The target was a YtzH-like protein from Bacillaceae, and the binder was a nanobody.

Target sequence: MKELLEHVKEVLEQSLNHPDGHKLDHCIQELEEAKARAGEDQEQMFNDLLRAVTQARNAQIQLENARDNSATNAFTEAHRAIEQAIEAYTDPDNDPV

Starting nanobody: QVQLVETGGGLVQAGGSLRLSCVASGGTFRIYLMGWFRQAPGKERDFVAGIFWSSGFTYYQDSVKGRFTISRDNAKNTVYLQMNSLKPEDTAVYYCKANYESSPGAPHLPEVWGRGTLVTVSS

In silico complex, binder last:
């Protein structure tokens, strides 16, 4: 799980320099699969994360055509959401020894 | 509330360099992104460069890539824009922007803008 979230964060960051909607589409697909395996207590986190990354992916097309503030905000919101999710999986109780 | 203060604008000849600074202050806050936008006369405000605060990852508008460098000093809540090989088309008011959080768990990150600093590049 943590490895998936770190990968999504990397793809999100790299998309700002090299826009490629296919990589974010694959990340969304993997997050949807991870949500399907997650417990009920994680569902809201995945829903929030999927919404934010999808908004960033949609904003990526606008960044390619015309860079603007709302596209930058969408990527920043997605980046915040993924960092918060990574922090949830770094809880000492969840780490191996 | 968080305030941004830009410094470093001015008049410079084409091919010259300028360094902009932007300091964030005002209470307790966590920065997620800082960046620079610019607005030339008669044009929309356009993205220049950004830096994610935690990772240090940087990204640039294509037209400035290789000429401009964004950097940060986390301890001072300061972002910099080193502008080299300046061209007349770089003439604009440069705005600092930050996305930040002052209350944990806020549903959206507020943004704040500086007042802008004028950069004029003469031929």
């Amino acid at each position: 799980m943590k490895e998936l979230l770190e990968h999504v964060k990397e793809v999100l960051e790299q998309s700002l320099n090299h826009p490629d909607g296919h990589k974010l589409d694959h990340c969304i697909q993997e997050l949807e699969e991870a949500k399907a395996r997650a417990g009920e207590d994680q569902e809201q986190m995945f829903n929030d994360l999927l919404r934010a990354v999808t908004q960033a992916r949609n904003a990526q097309i606008q960044l390619e055509n015309a860079r603007d503030n709302s596209a930058t905000n969408a990527f920043t919101e997605a980046h915040r959401a993924i960092e918060q999710a990574i922090e949830a999986y770094t809880d000492p109780d969840n780490d191996p020894v | 509330q968080v305030q941004l203060v830009e410094t470093g604008g001015g008049l410079v000849q084409a091919g010259g360099s300028l360094r902009l600074s932007c300091v964030a202050s005002g209470g307790t806050f966590r920065i997620y992104l800082m960046g620079w936008f610019r607005q030339a006369p008669g044009k929309e405000r356009d993205f220049v460069a950004g830096i994610f605060w935690s990772s240090g990852f940087t990204y640039y508008q294509d037209s400035v890539k290789g000429r401009f460098t964004i950097s940060r000093d986390n301890a001072k809540n300061t972002v910099y824009l080193q502008m080299n090989s300046l061209k007349p088309e770089d003439t604009a008011v440069y705005y600092c922007k930050a996305n930040y959080e002052s209350s944990p768990g806020a549903p959206h990150l507020p943004e704040v803008w500086g007042r802008g600093t004028l950069v004029t590049v003469s031929s």

The site was largely helical, spanning target residues such as E13, L16, N17, N73, T76, E77 and R80, with R67 in a loop. Numbering runs sequentially along each chain, not by an antibody scheme. Every structure and every effect on binding described here was predicted by computer, not measured. Each variant was built on, and compared with, the best design so far, called the incumbent.

## Variant 1

Replacing S102 with aspartate and G105 with tryptophan (S102D, G105W) was predicted to be neutral. Both lay in CDR3, where position 102 had no lasting target contact and position 105 only grazed target R80, before and after. A few contacts formed elsewhere, but the starting design remained the incumbent.

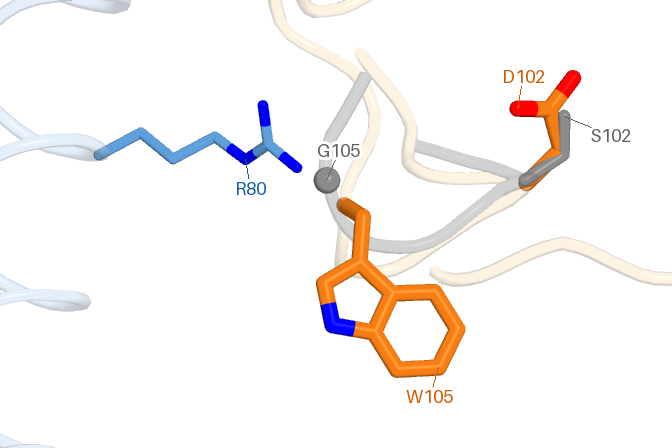
G105W and S102D near target R80, with old side chains in gray, new ones in orange and target residues in blue. Only one of the repeated predictions is pictured each time, with dashes for its possible hydrogen bonds; the text goes by what most predictions agree on, which may be fewer bonds.

## Variant 2

A106W with P107N, also in CDR3, left computed binding essentially unchanged. The tryptophan lay against target M45, D48, A81 and Q84, while the backbone hydrogen bond to target R80 passed from position 106 to 107. The added surface brought no evident gain, and neither replacement was kept.

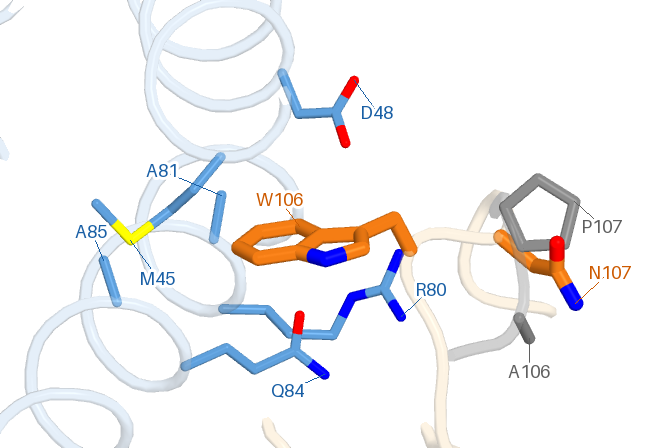
A106W and P107N by target M45, D48, R80 and Q84, with the old binder superimposed on the new pose.

## Variant 3

The CDR3 pair N99V and L109V ranked far lower, with no reliable model of the complex. N99 had hydrogen-bonded to target N73 and touched T76; L109 had rested against target E77 and R80, with a backbone hydrogen bond to E77. Valine lacks asparagine's amide and leucine's reach, so either loss could have mattered.

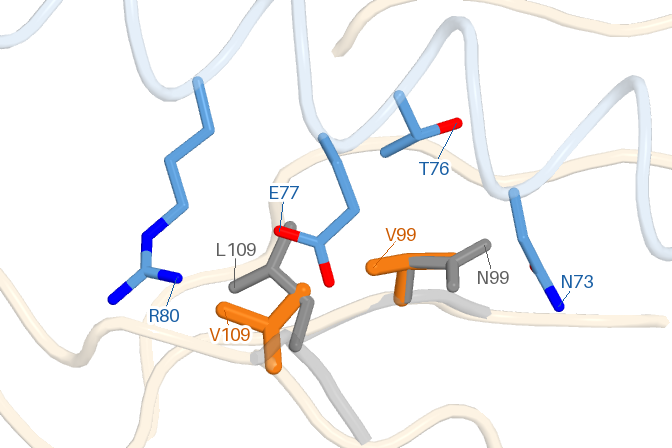
N99V and L109V superimposed on the earlier pose, by target N73, T76, E77 and R80.

## Variant 4

F57Y with G105D ranked about level with the incumbent and was not retained. In CDR2, the tyrosine preserved phenylalanine's packing on target E13, extended it to Q14 and N17, and hydrogen-bonded to N17. The aspartate found no stable partner. Again, extra contacts did not raise the rank.

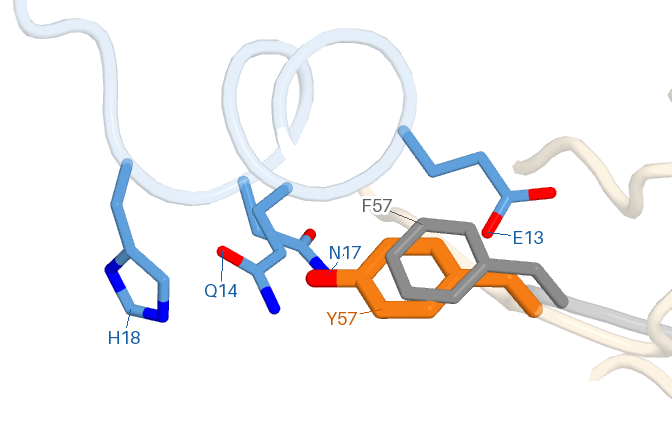
F57Y beside target E13, Q14 and N17.

## Variant 5

N99F and L109F together were strongly disfavored by the calculation, which could not place the binder with confidence. The rings may have crowded the helix around target T76 and E77, and phenylalanine could not reproduce N99's hydrogen bond to target N73.

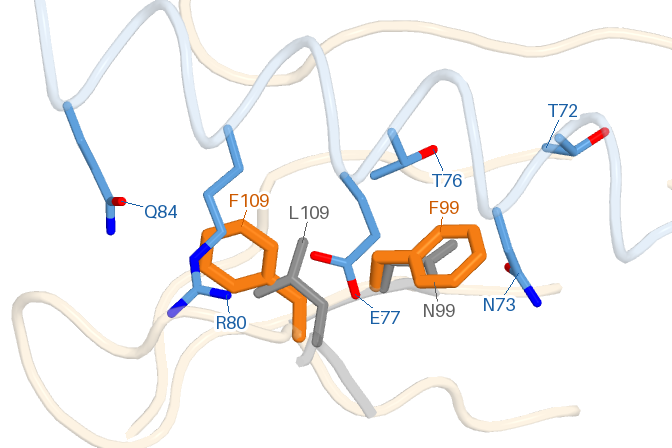
N99F and L109F superimposed on the earlier pose, by target N73, T76, E77 and R80.

## Variant 6

For S54I with G105N, the predicted effect was neutral. Isoleucine gave up the CDR2 serine's hydrogen bond to target E83, and asparagine merely brushed target R80. That bond seemed dispensable here, although new backbone hydrogen bonds from binder F47 and P104 to target R67 and R80, respectively, may have compensated. The incumbent stood.

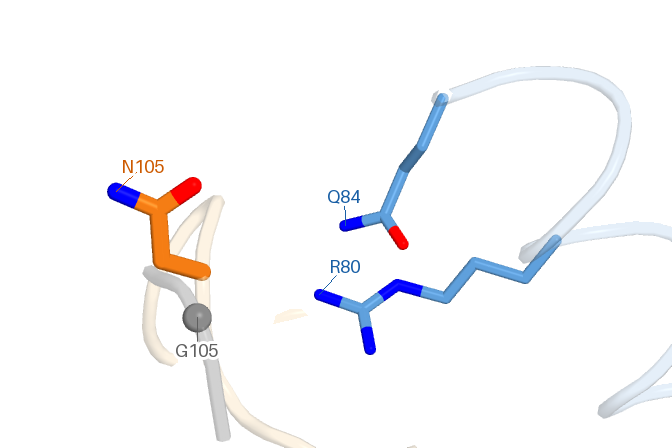
G105N near target R80 and Q84.

## Variant 7

Computed binding fell sharply with F57H and L109Y, and no dependable pose emerged. Histidine offered a smaller, more polar ring where F57 had covered target E13. Tyrosine put a bulky ring in leucine's place against target E77 and R80. Their effects could not be separated.

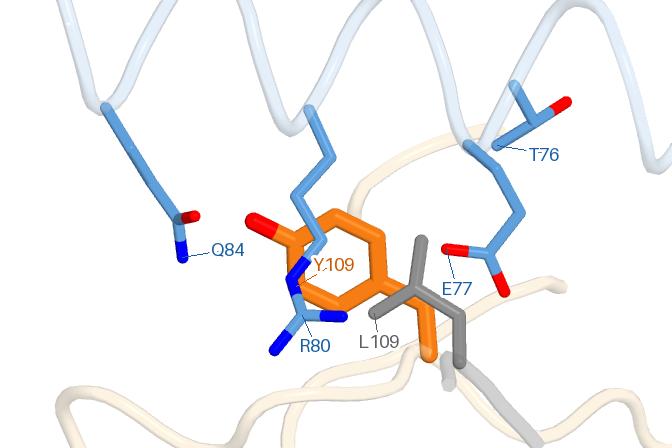
L109Y superimposed on the earlier pose, by target T76, E77 and R80.

## Variant 8

F52A with Y59H was predicted to be highly deleterious, leaving the binding mode unresolved. In CDR2, F52 had lain against target E13, L16 and H79, and Y59 against L16. Shrinking both probably stripped nonpolar cover from that leucine.

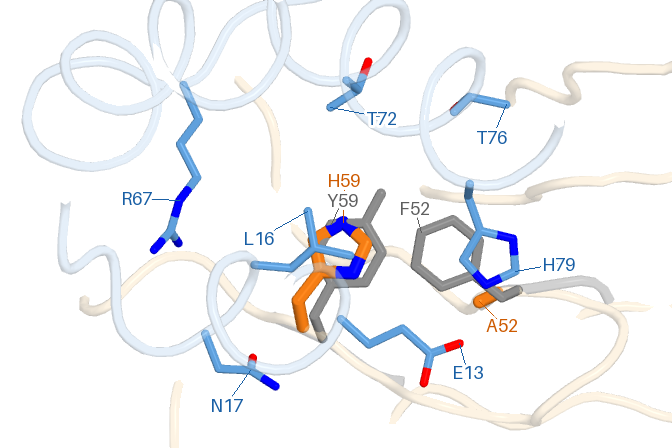
F52A and Y59H with target E13, L16 and H79.

## Variant 9

F52I with T58S ranked lower. Isoleucine still touched target E13, L16 and H79, and serine retained the CDR2 backbone hydrogen bond to target N17. The unchanged partners did not explain the decline, though a branched side chain may have fitted less closely than a flat ring.

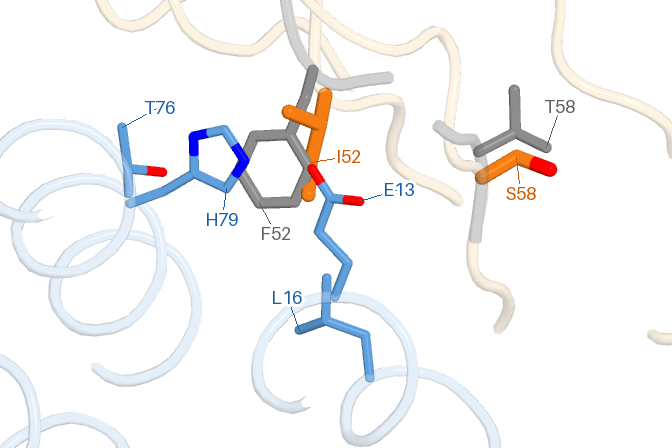
F52I and T58S with target E13, L16 and H79.

## Variant 10

L33R with F57V was computed to be very unfavorable and gave no credible complex. L33, in CDR1, had sat against target T76, where a long, charged arginine may have been hard to accommodate. Valine also removed the ring that had covered target E13.

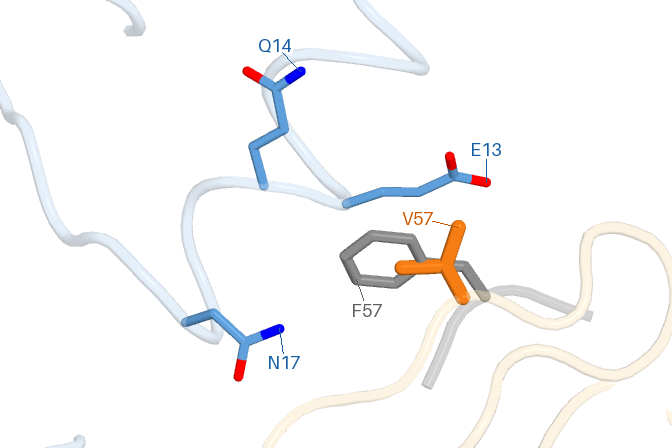
F57V near target E13, Q14 and N17.

## Variant 11

Computed binding went down with Y59F and E111S. Phenylalanine still lay against target L16, but serine lost the hydrogen bonds that E111, in CDR3, had made to target N69 and N73. The shorter reach was a plausible cause, although the missing tyrosine hydroxyl could also have contributed.

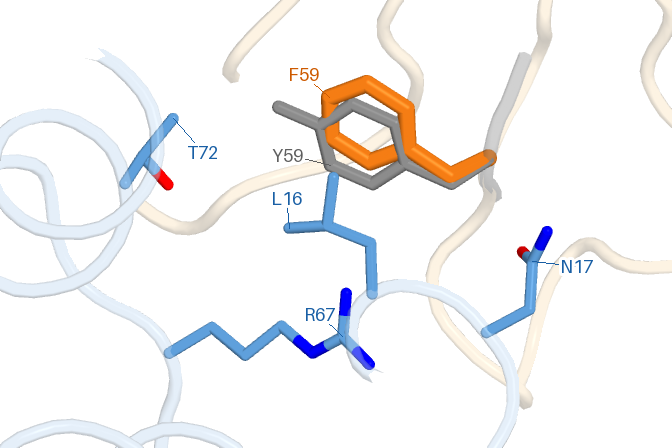
Y59F among target L16, N17, R67 and T72.

## Variant 12

L33K with F52V ranked far below the incumbent, without a trustworthy pose. Lysine brought charge to the nonpolar contact with target T76, while valine removed the ring beside target E13, L16 and H79. Both echoed earlier variants that had fared poorly.

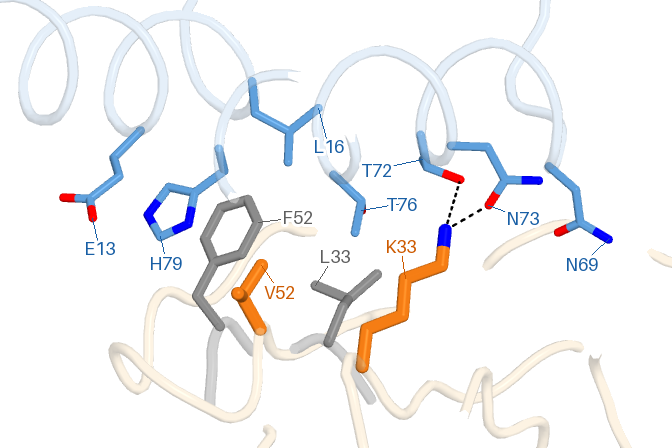
L33K and F52V with target E13, L16, T76 and H79.

## Variant 13

L33G with G105W was predicted to be beneficial, and this variant became the incumbent. Glycine scarcely reached target T76, and tryptophan made no persistent contact. Elsewhere, binder L109 gained packing on target T76, binder K97 a hydrogen bond to target T72, and binder F57 packing on target Q14.

Removing the leucine may have let its neighbors settle closer. G105W had been neutral alongside S102D, which pointed toward L33G without isolating it.

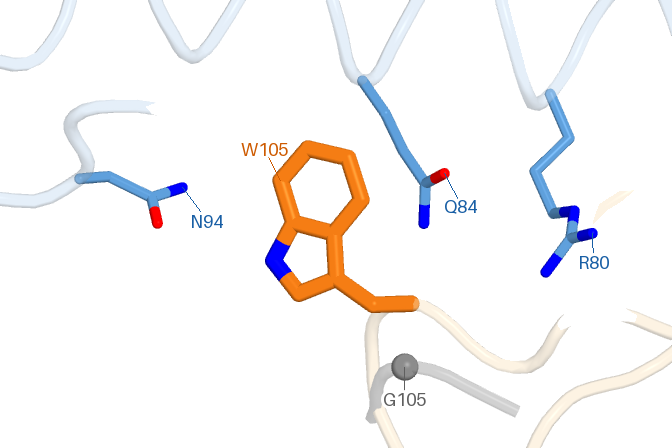
G105W with target R80, Q84 and N94.

## Variant 14

Adding F52Y and P110Y raised computed binding again, making a new incumbent that also carried L33G and G105W. Tyrosine at 52 kept the ring's contacts with target E13, F75 and H79 but gave up L16. Y110, in CDR3, had no steady contact, like the proline before it.

In the framework, Q61 gained a hydrogen bond and D62 a salt bridge, both with target R67. A small adjustment of the binder may have allowed this, but neither replacement could be credited alone.

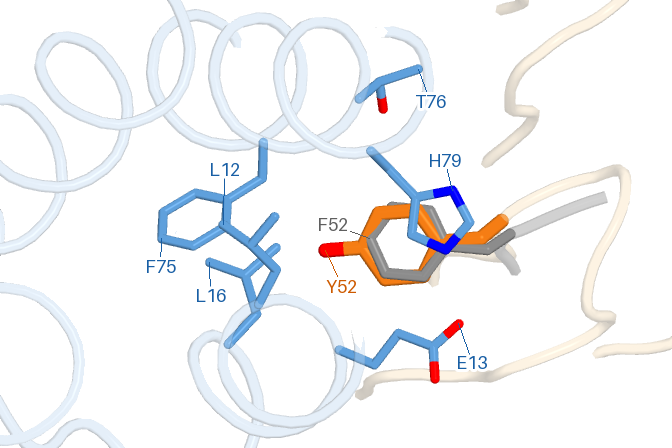
F52Y among target E13, L16, F75 and H79.

## Variant 15

Y32H with Y59F was strongly disfavored by the calculation. Histidine lost the CDR1 tyrosine's packing on target R80, and F59 left target L16 and only skimmed T72. The binder shifted, breaking contacts that included Y52 with target E13 and S54 with target E83. One or both tyrosines apparently helped to hold its orientation.

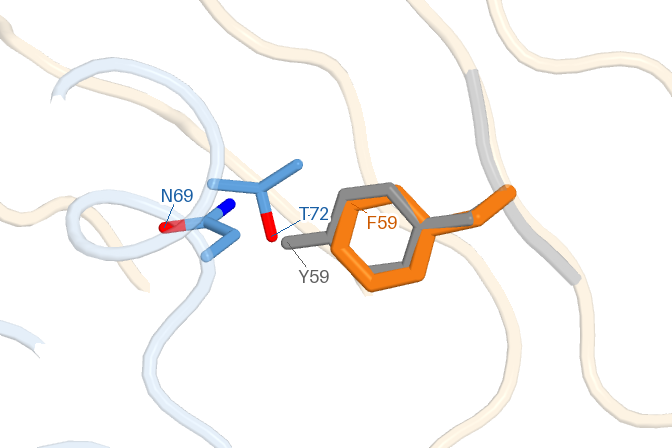
Y59F near target N69 and T72, with the old binder superimposed on the new pose.

## Variant 16

H108R with L109H ranked much lower, and the binder's placement became uncertain. H108 had been only marginally in contact with target E77 and R80, whereas L109 had been seated against them. A polar ring probably replaced leucine poorly, and the new arginine may have been repelled by target R80.

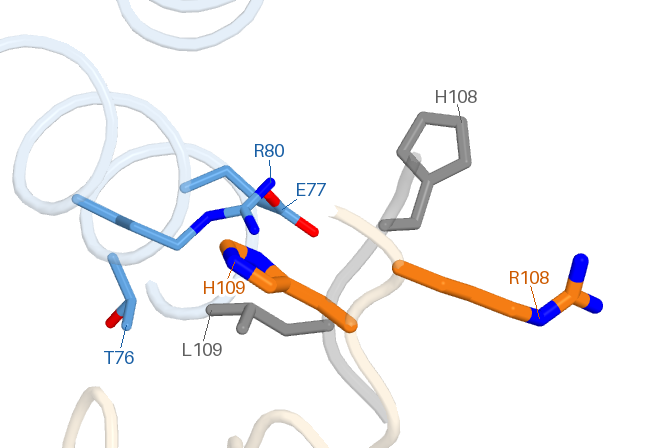
H108R and L109H superimposed on the earlier pose, by target T76, E77 and R80.

## Variant 17

R30A with S55D caused a large drop in computed binding. R30, in CDR1, had formed a salt bridge with target E87 in the starting design but had no stable partner in the incumbent. S55, in CDR2, had hydrogen-bonded to target E13. Aspartate lost that bond, plausibly through repulsion between carboxylates. The binder moved, and its Y52, F57 and Q61 lost contacts with target E13, Q14 and R67, respectively.

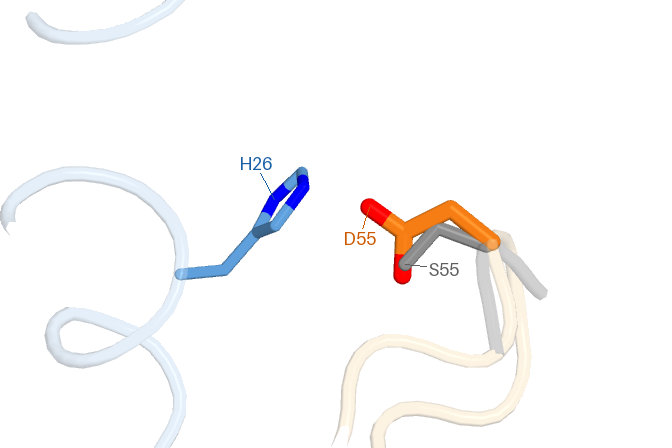
S55D near target H26, with the old binder superimposed on the new pose.

## Variant 18

S54I with L109W was predicted to be severely deleterious and yielded no convincing pose. Isoleucine could not hydrogen-bond to target E83, but it had been tolerated in variant 6, on the starting background. Suspicion therefore fell mainly on the bulky tryptophan beside target E77 and R80.

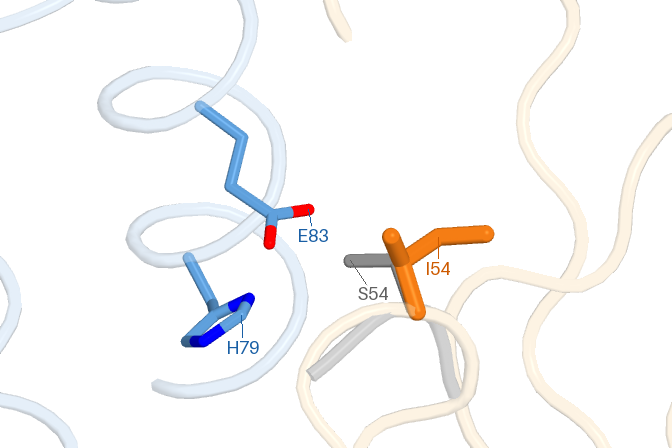
S54I superimposed on the earlier pose, by target H79 and E83.

## What the target wanted from a binder

Variant 14, carrying L33G, F52Y, G105W and P110Y, was the best design. It ranked far above the start and had a confidently predicted interface.

Final nanobody: QVQLVETGGGLVQAGGSLRLSCVASGGTFRIYGMGWFRQAPGKERDFVAGIYWSSGFTYYQDSVKGRFTISRDNAKNTVYLQMNSLKPEDTAVYYCKANYESSPWAPHLYEVWGRGTLVTVSS

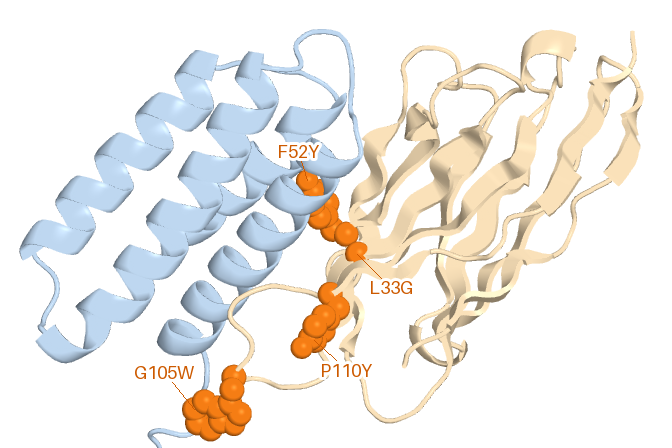
The final complex, with the target in pale blue, the binder in pale orange and side chains that differ from the start as orange spheres.

The predictions favored aromatic binder residues at 52, 57 and 59, over the patch formed by target E13, L16, F75 and H79, and tyrosine at 32 against target R80. They favored leucine at 109: every variant with a smaller or aromatic residue there ranked far lower, though each carried a second replacement.

Polar partners completed the modelled interface. Binder K97, N99 and E111 formed a hydrogen-bond network with target N69, T72 and N73. Binder S55 paired with target E13, E101 with target R80, and Q61 and D62 with target R67, while the backbone at 58 and 60 engaged target N17.

Glycine suited position 33, and position 105 accepted varied side chains. Within the limits of paired replacements, the predictions argued against long basic residues at 33, aliphatic residues at 52, an acid at 55, loss of tyrosine at 59, nonpolar residues at 99 and shortening E111.